# Side-chain changes in a minibinder against ribosome hibernation promoting factor

The target, from the ribosome hibernation promoting factor of Myxococcota: MRINFTFRHLEPSDGIKSYATEKVARLQKFLRAPLTAEVTVATERHLHQVDVSVVCEGQRYAATEESEDMYASIDMVLDKIDRQVRSRKDAETAKMRHAHESVHLGKHGA

The starting minibinder, 83 residues long: GPIVVDDDQIDRVYRELMREYERRRREPGPSELEEKFLRLMRVIRRFLEVDGYDPDNPELRDRARRLLAFALRLRERLRREQQ

Computed backbone of the complex, before any changes:
Amino acid sequence: MRINFTFRHLEPSDGIKSYATEKVARLQKFLRAPLTAEVTVATERHLHQVDVSVVCEGQRYAATEESEDMYASIDMVLDKIDRQVRSRKDAETAKMRHAHESVHLGKHGA
Amino acid sequence: GPIVVDDDQIDRVYRELMREYERRRREPGPSELEEKFLRLMRVIRRFLEVDGYDPDNPELRDRARRLLAFALRLRERLRREQQ
Repeated sequence: MRINFTFRHLEPSDGIKSYATEKVARLQKFLRAPLTAEVTVATERHLHQVDVSVVCEGQRYAATEESEDMYASIDMVLDKIDRQVRSRKDAETAKMRHAHESVHLGKHGA
Repeated sequence: GPIVVDDDQIDRVYRELMREYERRRREPGPSELEEKFLRLMRVIRRFLEVDGYDPDNPELRDRARRLLAFALRLRERLRREQQ
């Protein structure tokens, strides 16, 4: 897995890099070969835009998202990528993630 | 009225939003705003139920409140769009 970051109109952030890397690493679990990702983060006024391009086994997945919260933009753009990947994969992976869901908040984190 | 989520409302607001998420997911509309609401709710669900949320951490509670308030704003916009 390889991830390249570009920051436009903001200082590079290790926090943003670490957060995005963790989320992309989860996407890697659904892919048979190492992925390459290009992540561009841009800020203008109160909006944080995140562009992601992922290549794995010659297949390209790309999305953009923006919001007033940088980490929400990262989460939502990677959800878009995840949906593209899942549309090409067996639904059984989704069943396993669904089985871990609980309505009781923070139970595993406390 | 203003959209504010207090610490003691996090669980209640999340459950209310998840009920609407499940309903809308079964009856999907073609709206880009609805797709964004559904994406945000998947993000919130993962954060609160699977990945990283700790109710004893004030920074994580603050993020939960902000995400839920954002989802409530999208829901309000959706309801107005559909009138």

The site centred on a target helix where nonpolar Ala72 and Met76 lay beside acidic Asp75 and Asp79. A neighbouring strand and loop supplied more acids, including Glu65, Glu68 and Asp69, while target Lys23 and Arg26 formed a basic patch. The binder faced this surface with its second and third helices and the loop between them.

All structures and effects on binding described here were computed with a predictive model rather than measured. Each candidate changed binder residues in the working design, the best variant up to that point, and was compared with it.

## Leu40→Phe + Leu67→Trp

Leu40→Phe + Leu67→Trp gave a large predicted gain and became the working design. In helix 2, Phe40 kept leucine's contact with target Met76 and added Ala72. In helix 3, where Leu67 had only grazed Ala72, Trp67 lay against target Asp69, Tyr71 and Ala72 and hydrogen-bonded to Asp69. The pose shifted, and binder Arg63 lost its salt bridge to Asp69. This candidate alone could not apportion the credit.

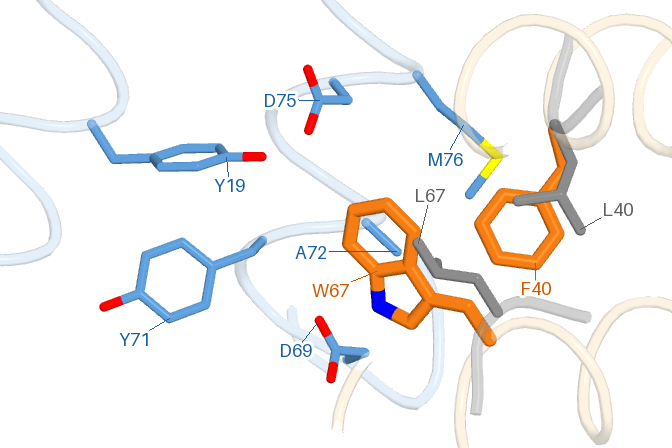
Leu40→Phe + Leu67→Trp, with old side chains in gray, new ones in orange, and target residues including Asp69, Tyr71, Ala72 and Met76 in blue. Here and below, any dashes link polar atoms that lie close in one sampled model; the discussion ignores those that don't recur across predictions.

## Leu78→Val

A predicted gain followed Leu78→Val, which was carried forward. Neither side chain at this helix 3 position made lasting contact with the target, so the contacts did not explain the result.

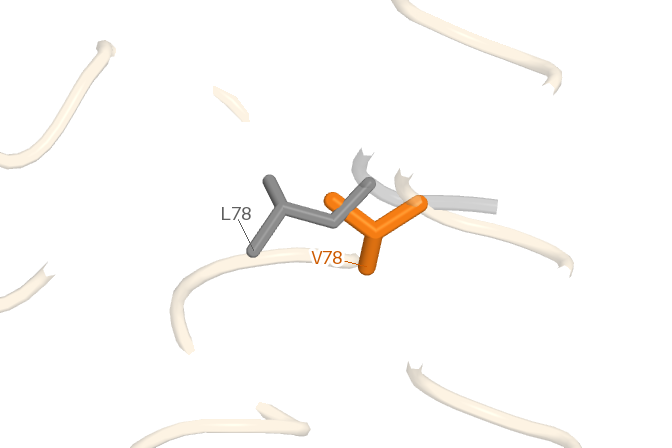
Leu78→Val, with no target residue near enough to draw.

## Lys36→Arg

Lys36→Arg brought a large predicted loss. In helix 2, lysine had formed a salt bridge with target Glu65 and a hydrogen bond to the backbone of Glu66, whereas arginine only brushed them. The charge was conserved, which suggested that lysine's compact tip fitted better than the broad guanidinium group.

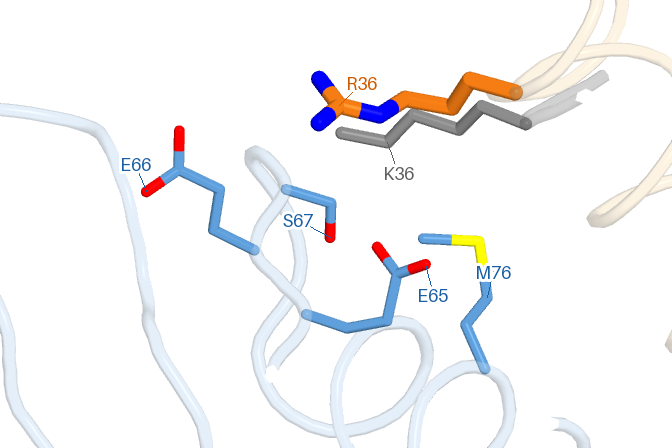
Lys36→Arg beside target Glu65, Glu66, Ser67 and Met76.

## Arg63→Val + Arg66→Leu

With Arg63→Val + Arg66→Leu, the predicted loss was large, and the binder could not be placed reliably. In helix 3, Arg66 had paired with target Asp69, while Arg63 had only skimmed Tyr19. Removing positive charge near an acidic surface may have contributed.

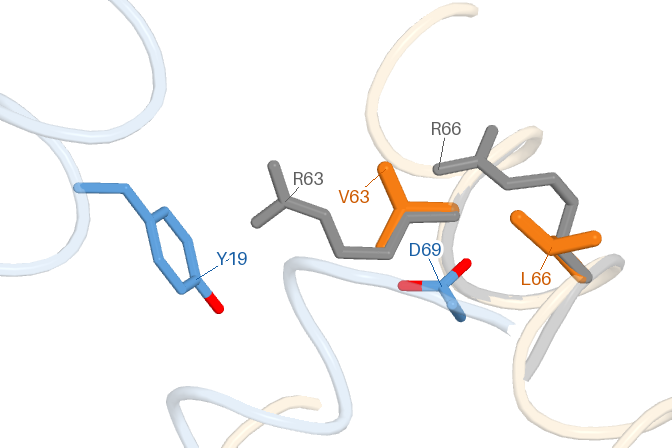
Arg63→Val + Arg66→Leu laid onto the earlier pose, near target Tyr19 and Asp69.

## Phe40→Tyr + Arg42→Met

Phe40→Tyr + Arg42→Met produced a large predicted loss and left the binding mode uncertain. One change added a hydroxyl to a ring resting on nonpolar target Ala72 and Met76. The other removed the helix 2 charge paired with target Asp79. Either could have been responsible.

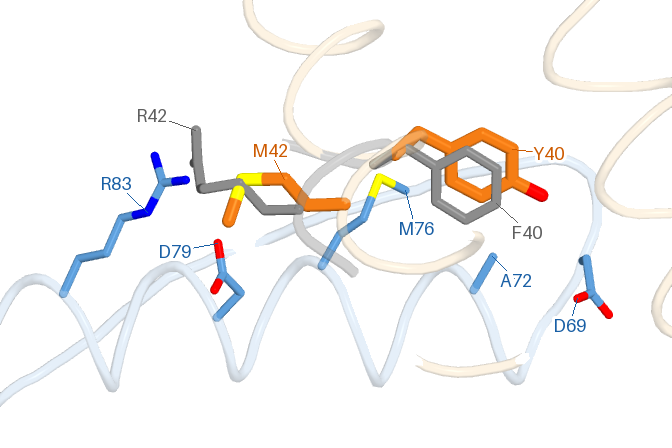
Phe40→Tyr + Arg42→Met with target Ala72, Met76, Asp79 and Arg83.

## Arg65→Lys

Arg65→Lys left predicted binding essentially unchanged and was not retained. The change preserved the charge at a helix 3 position where neither residue engaged the target consistently.

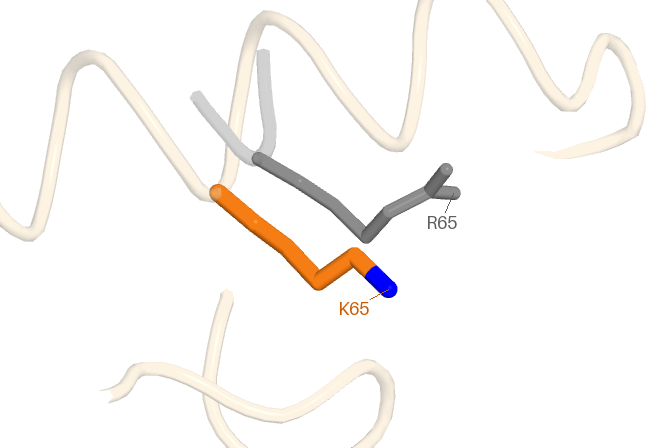
Arg65→Lys, with no target residue within drawing range.

## Arg39→Lys + Phe40→Met

A large predicted loss accompanied Arg39→Lys + Phe40→Met, and no dependable pose emerged. From helix 2, Arg39 had bridged to target Glu65 while lying along Met76, Asp79 and Lys80. The shorter lysine may not have managed both roles, although flexible methionine also replaced the ring against target Ala72 and Met76.

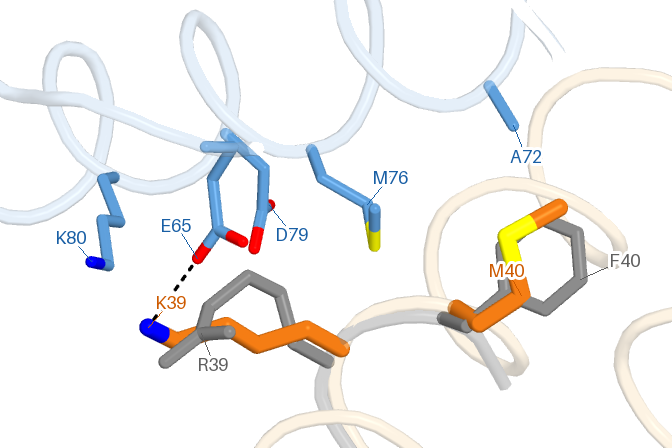
Arg39→Lys + Phe40→Met among target Glu65, Ala72, Met76, Asp79 and Lys80.

## Arg63→Val

Arg63→Val alone caused a large predicted loss, again without a reliable pose. Arginine's glancing contact with target Tyr19 did not account for this. Longer-range attraction to the target's acids, or valine's poor fit to helical backbones, might have mattered.

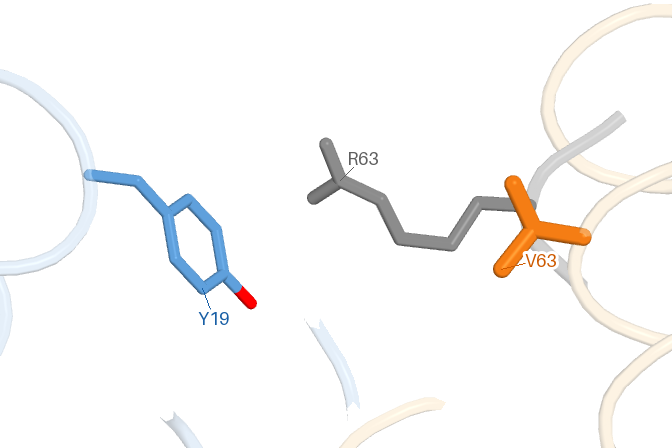
Arg63→Val near target Tyr19.

## Arg42→His + Val43→Lys

The result of Arg42→His + Val43→Lys was a large predicted loss, with the binder's placement unresolved. Histidine, short and mostly neutral, was probably a poor substitute in the salt bridge to target Asp79. Lysine meanwhile put a long, charged chain where valine had nestled against target Asp75 and Met76. The two effects could not be separated.

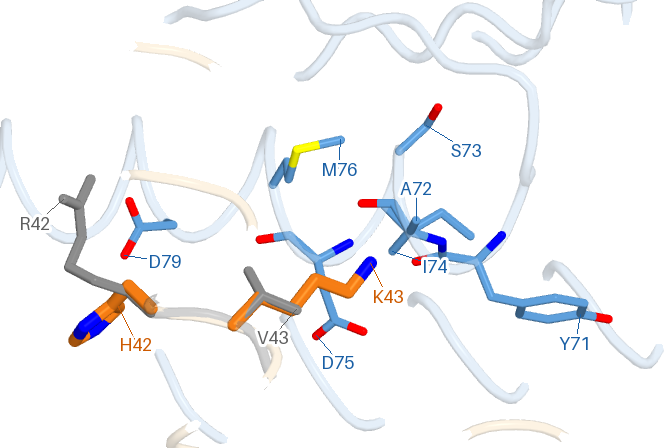
Arg42→His + Val43→Lys superimposed on the earlier pose, by target Ala72, Asp75, Met76 and Asp79.

## Trp67→Arg

Trp67→Arg led to a large predicted loss and no trustworthy pose. Arginine could in principle have paired with target Asp69, but that apparently did not make up for the ring covering target Tyr71 and Ala72.

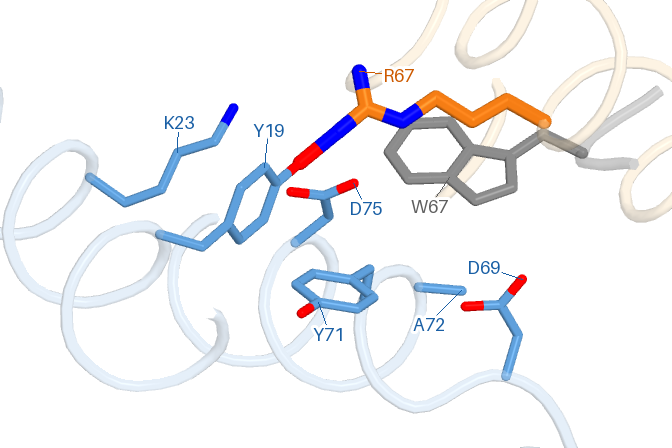
Trp67→Arg with target Asp69, Tyr71, Ala72 and Asp75.

## Trp67→Leu

Restoring the starting residue through Trp67→Leu gave a large predicted loss. Leucine touched target Asp69 but lacked the hydrogen bond and the packing against Tyr71 and Ala72. The pose moved: binder Arg63 regained target Asp69, but binder Val43 left Met76 and binder Asp51 lost its bridge to Lys23. The ring thus seemed to help seat the wider interface.

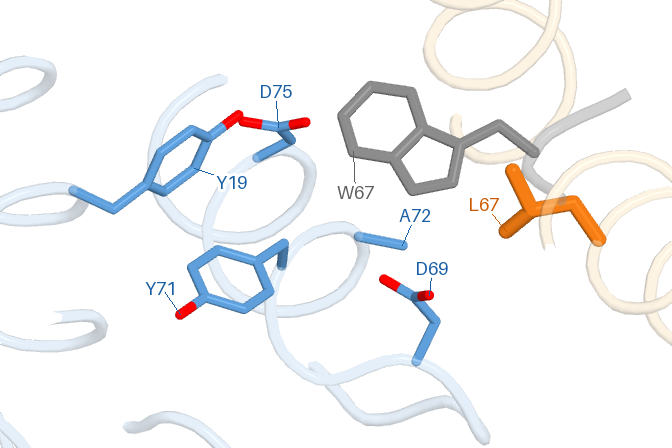
Trp67→Leu facing target Asp69, Tyr71 and Ala72.

## Arg42→Ile

For Arg42→Ile, a large loss was predicted. Arginine had paired with target Asp79 and rested against Arg83 despite their like charges, while isoleucine held no stable contact. Binder Arg39 also lost its bridge to target Glu65 and its packing against Met76, suggesting that the two binder arginines worked together.

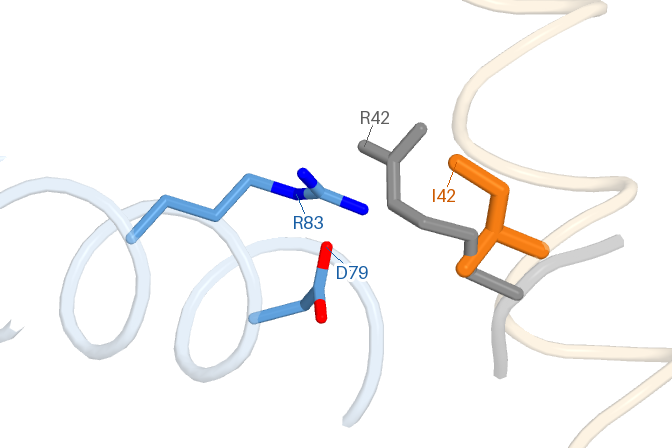
Arg42→Ile beside target Asp79 and Arg83.

## Phe40→Leu

Phe40→Leu, a return to the starting residue, yielded a predicted gain and entered the working design. Leucine gave up target Ala72 but kept Met76, which binder Phe70 now reached as well. The smaller side chain may have let the helices settle more closely. Together with Trp67→Leu, this assigned the first candidate's predicted gain to Trp67.

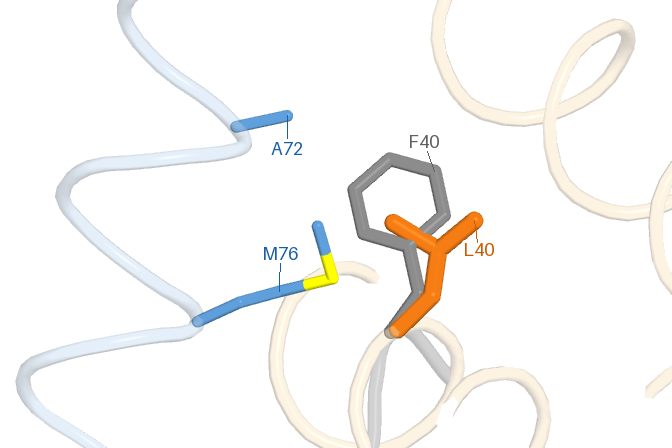
Phe40→Leu next to target Ala72 and Met76.

## Trp67→Tyr

Predicted binding stayed about level with Trp67→Tyr, so tryptophan remained. Tyrosine still covered target Tyr71 and Ala72, and traded the hydrogen bond to Asp69 for bonds to their backbone and to Asp75. Binder Arg63 also hydrogen-bonded to target Tyr19. Either aromatic ring, with its hydrogen-bond donor, appeared to serve.

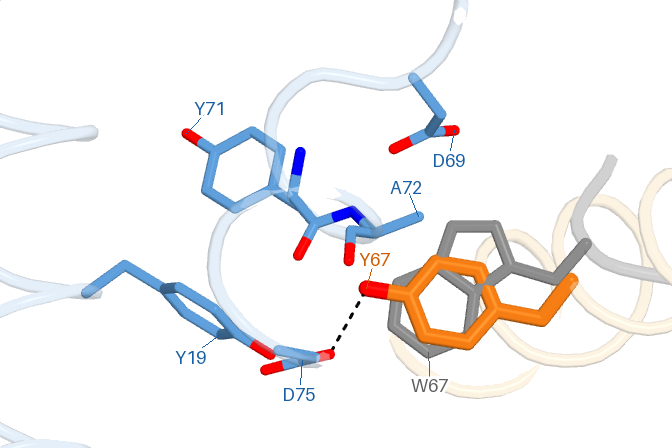
Trp67→Tyr among target Tyr19, Asp69, Tyr71, Ala72 and Asp75.

## Arg66→Glu

Arg66→Glu incurred a large predicted loss. The salt bridge to target Asp69 became a close approach of like charges, and binder Arg73 lost its bridge to target Glu68. Repulsion from this acidic loop was the likely cause.

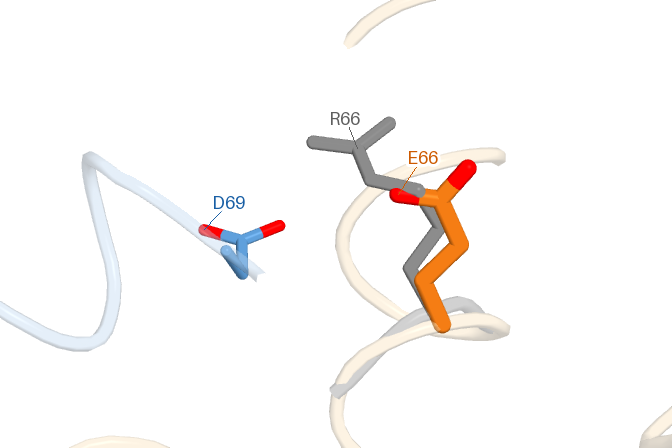
Arg66→Glu opposite target Asp69.

## Val43→Ile

Val43→Ile came out as a predicted loss. Isoleucine kept valine's contacts with target Asp75 and Met76 and added Ala72. Its extra carbon may have crowded a space that valine already filled well.

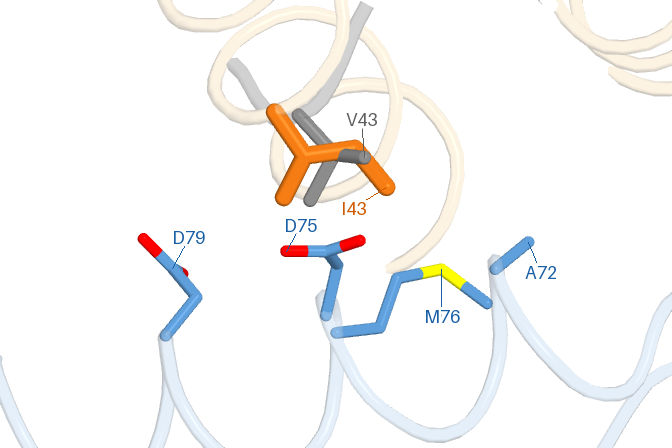
Val43→Ile against target Ala72, Asp75, Met76 and Asp79.

## Asp51→Phe + Phe70→Tyr

Together, Asp51→Phe + Phe70→Tyr gave a large predicted loss. The loop aspartate had formed salt bridges with target Lys23 and Arg26, whereas phenylalanine merely grazed Glu22 and Lys23. In helix 3, Tyr70 kept target Ser67 but lost Ala72 and Met76. Both charge pairing and nonpolar packing suffered, so neither change could be singled out.

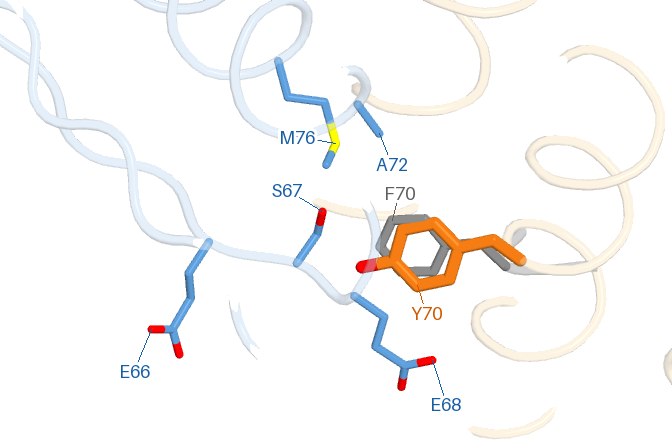
Phe70→Tyr with target Ser67, Glu68, Ala72 and Met76.

## Tyr14→Phe

Tyr14→Phe made no appreciable difference to predicted binding and was not adopted. This helix 1 position had no persistent contact with the target, with or without its hydroxyl.

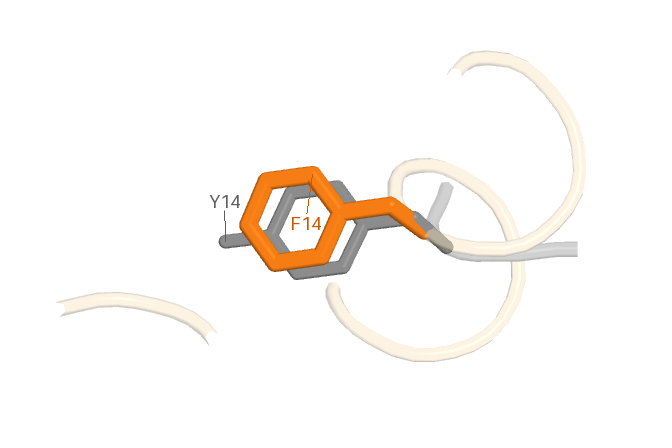
Tyr14→Phe, too far from the target for any of its residues to appear.

## Arg63→Trp + Trp67→Asn

Arg63→Trp + Trp67→Asn resulted in a large predicted loss, with no well-defined pose. A bulky ring replaced the arginine that had lightly touched target Tyr19 and Tyr71, while asparagine was probably too small to cover target Tyr71 and Ala72. Both positions had been sensitive on their own, so either could have contributed.

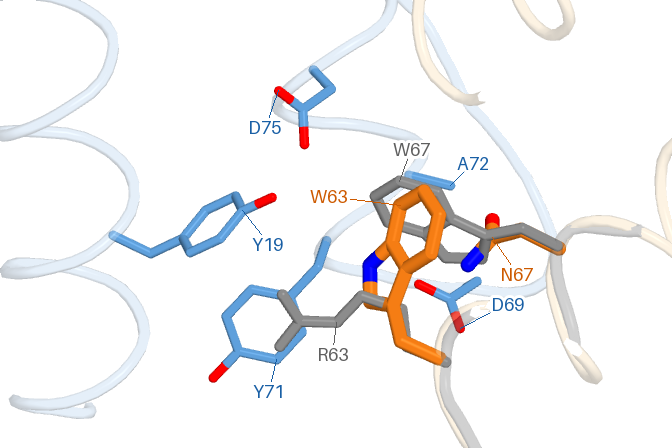
Arg63→Trp + Trp67→Asn placed on the earlier pose, near target Tyr19, Asp69, Tyr71 and Ala72.

## The final design

The best design of the series carried Leu67→Trp + Leu78→Val and showed a large predicted gain over the start, with a confidently modelled interface.

Its sequence: GPIVVDDDQIDRVYRELMREYERRRREPGPSELEEKFLRLMRVIRRFLEVDGYDPDNPELRDRARRWLAFALRLRERVRREQQ

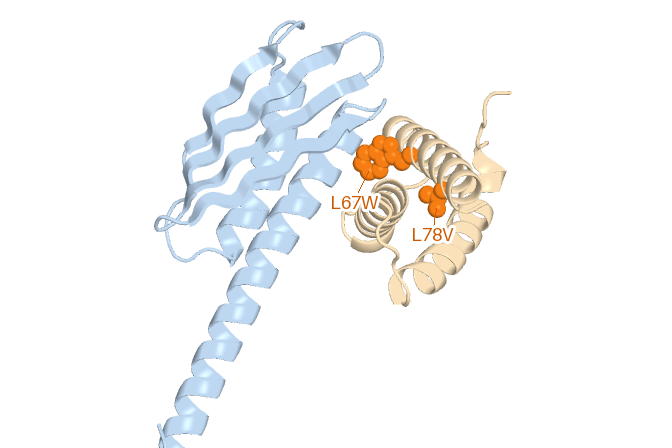
The whole final complex, with the target pale blue, the binder pale orange and side chains that differ from the start as orange spheres.

## What the predictions favored

At the centre, the predictions favored an aromatic hydrogen-bond donor, tryptophan or tyrosine, at binder position 67, over target Tyr71 and Ala72. Around target Met76, where binder Phe70 also rested, modest nonpolar side chains did better: leucine over phenylalanine at 40, and valine over isoleucine at 43.

Around that centre they favored complementary charges, with binder Lys36 facing target Glu65, Arg42 facing Asp79, and Arg66 facing Asp69. Binder Arg39, Asp51 and Arg73 made further salt bridges, though none was changed alone. Arg63 and Val78 were also preferred in the binder, for reasons the contacts did not reveal.

The predictions argued against giving up the ring at 67, removing or reversing the charges that faced the target's acids, and adding bulk at 40 or 43. Even a change that kept the charge, arginine for lysine at 36, was one to avoid.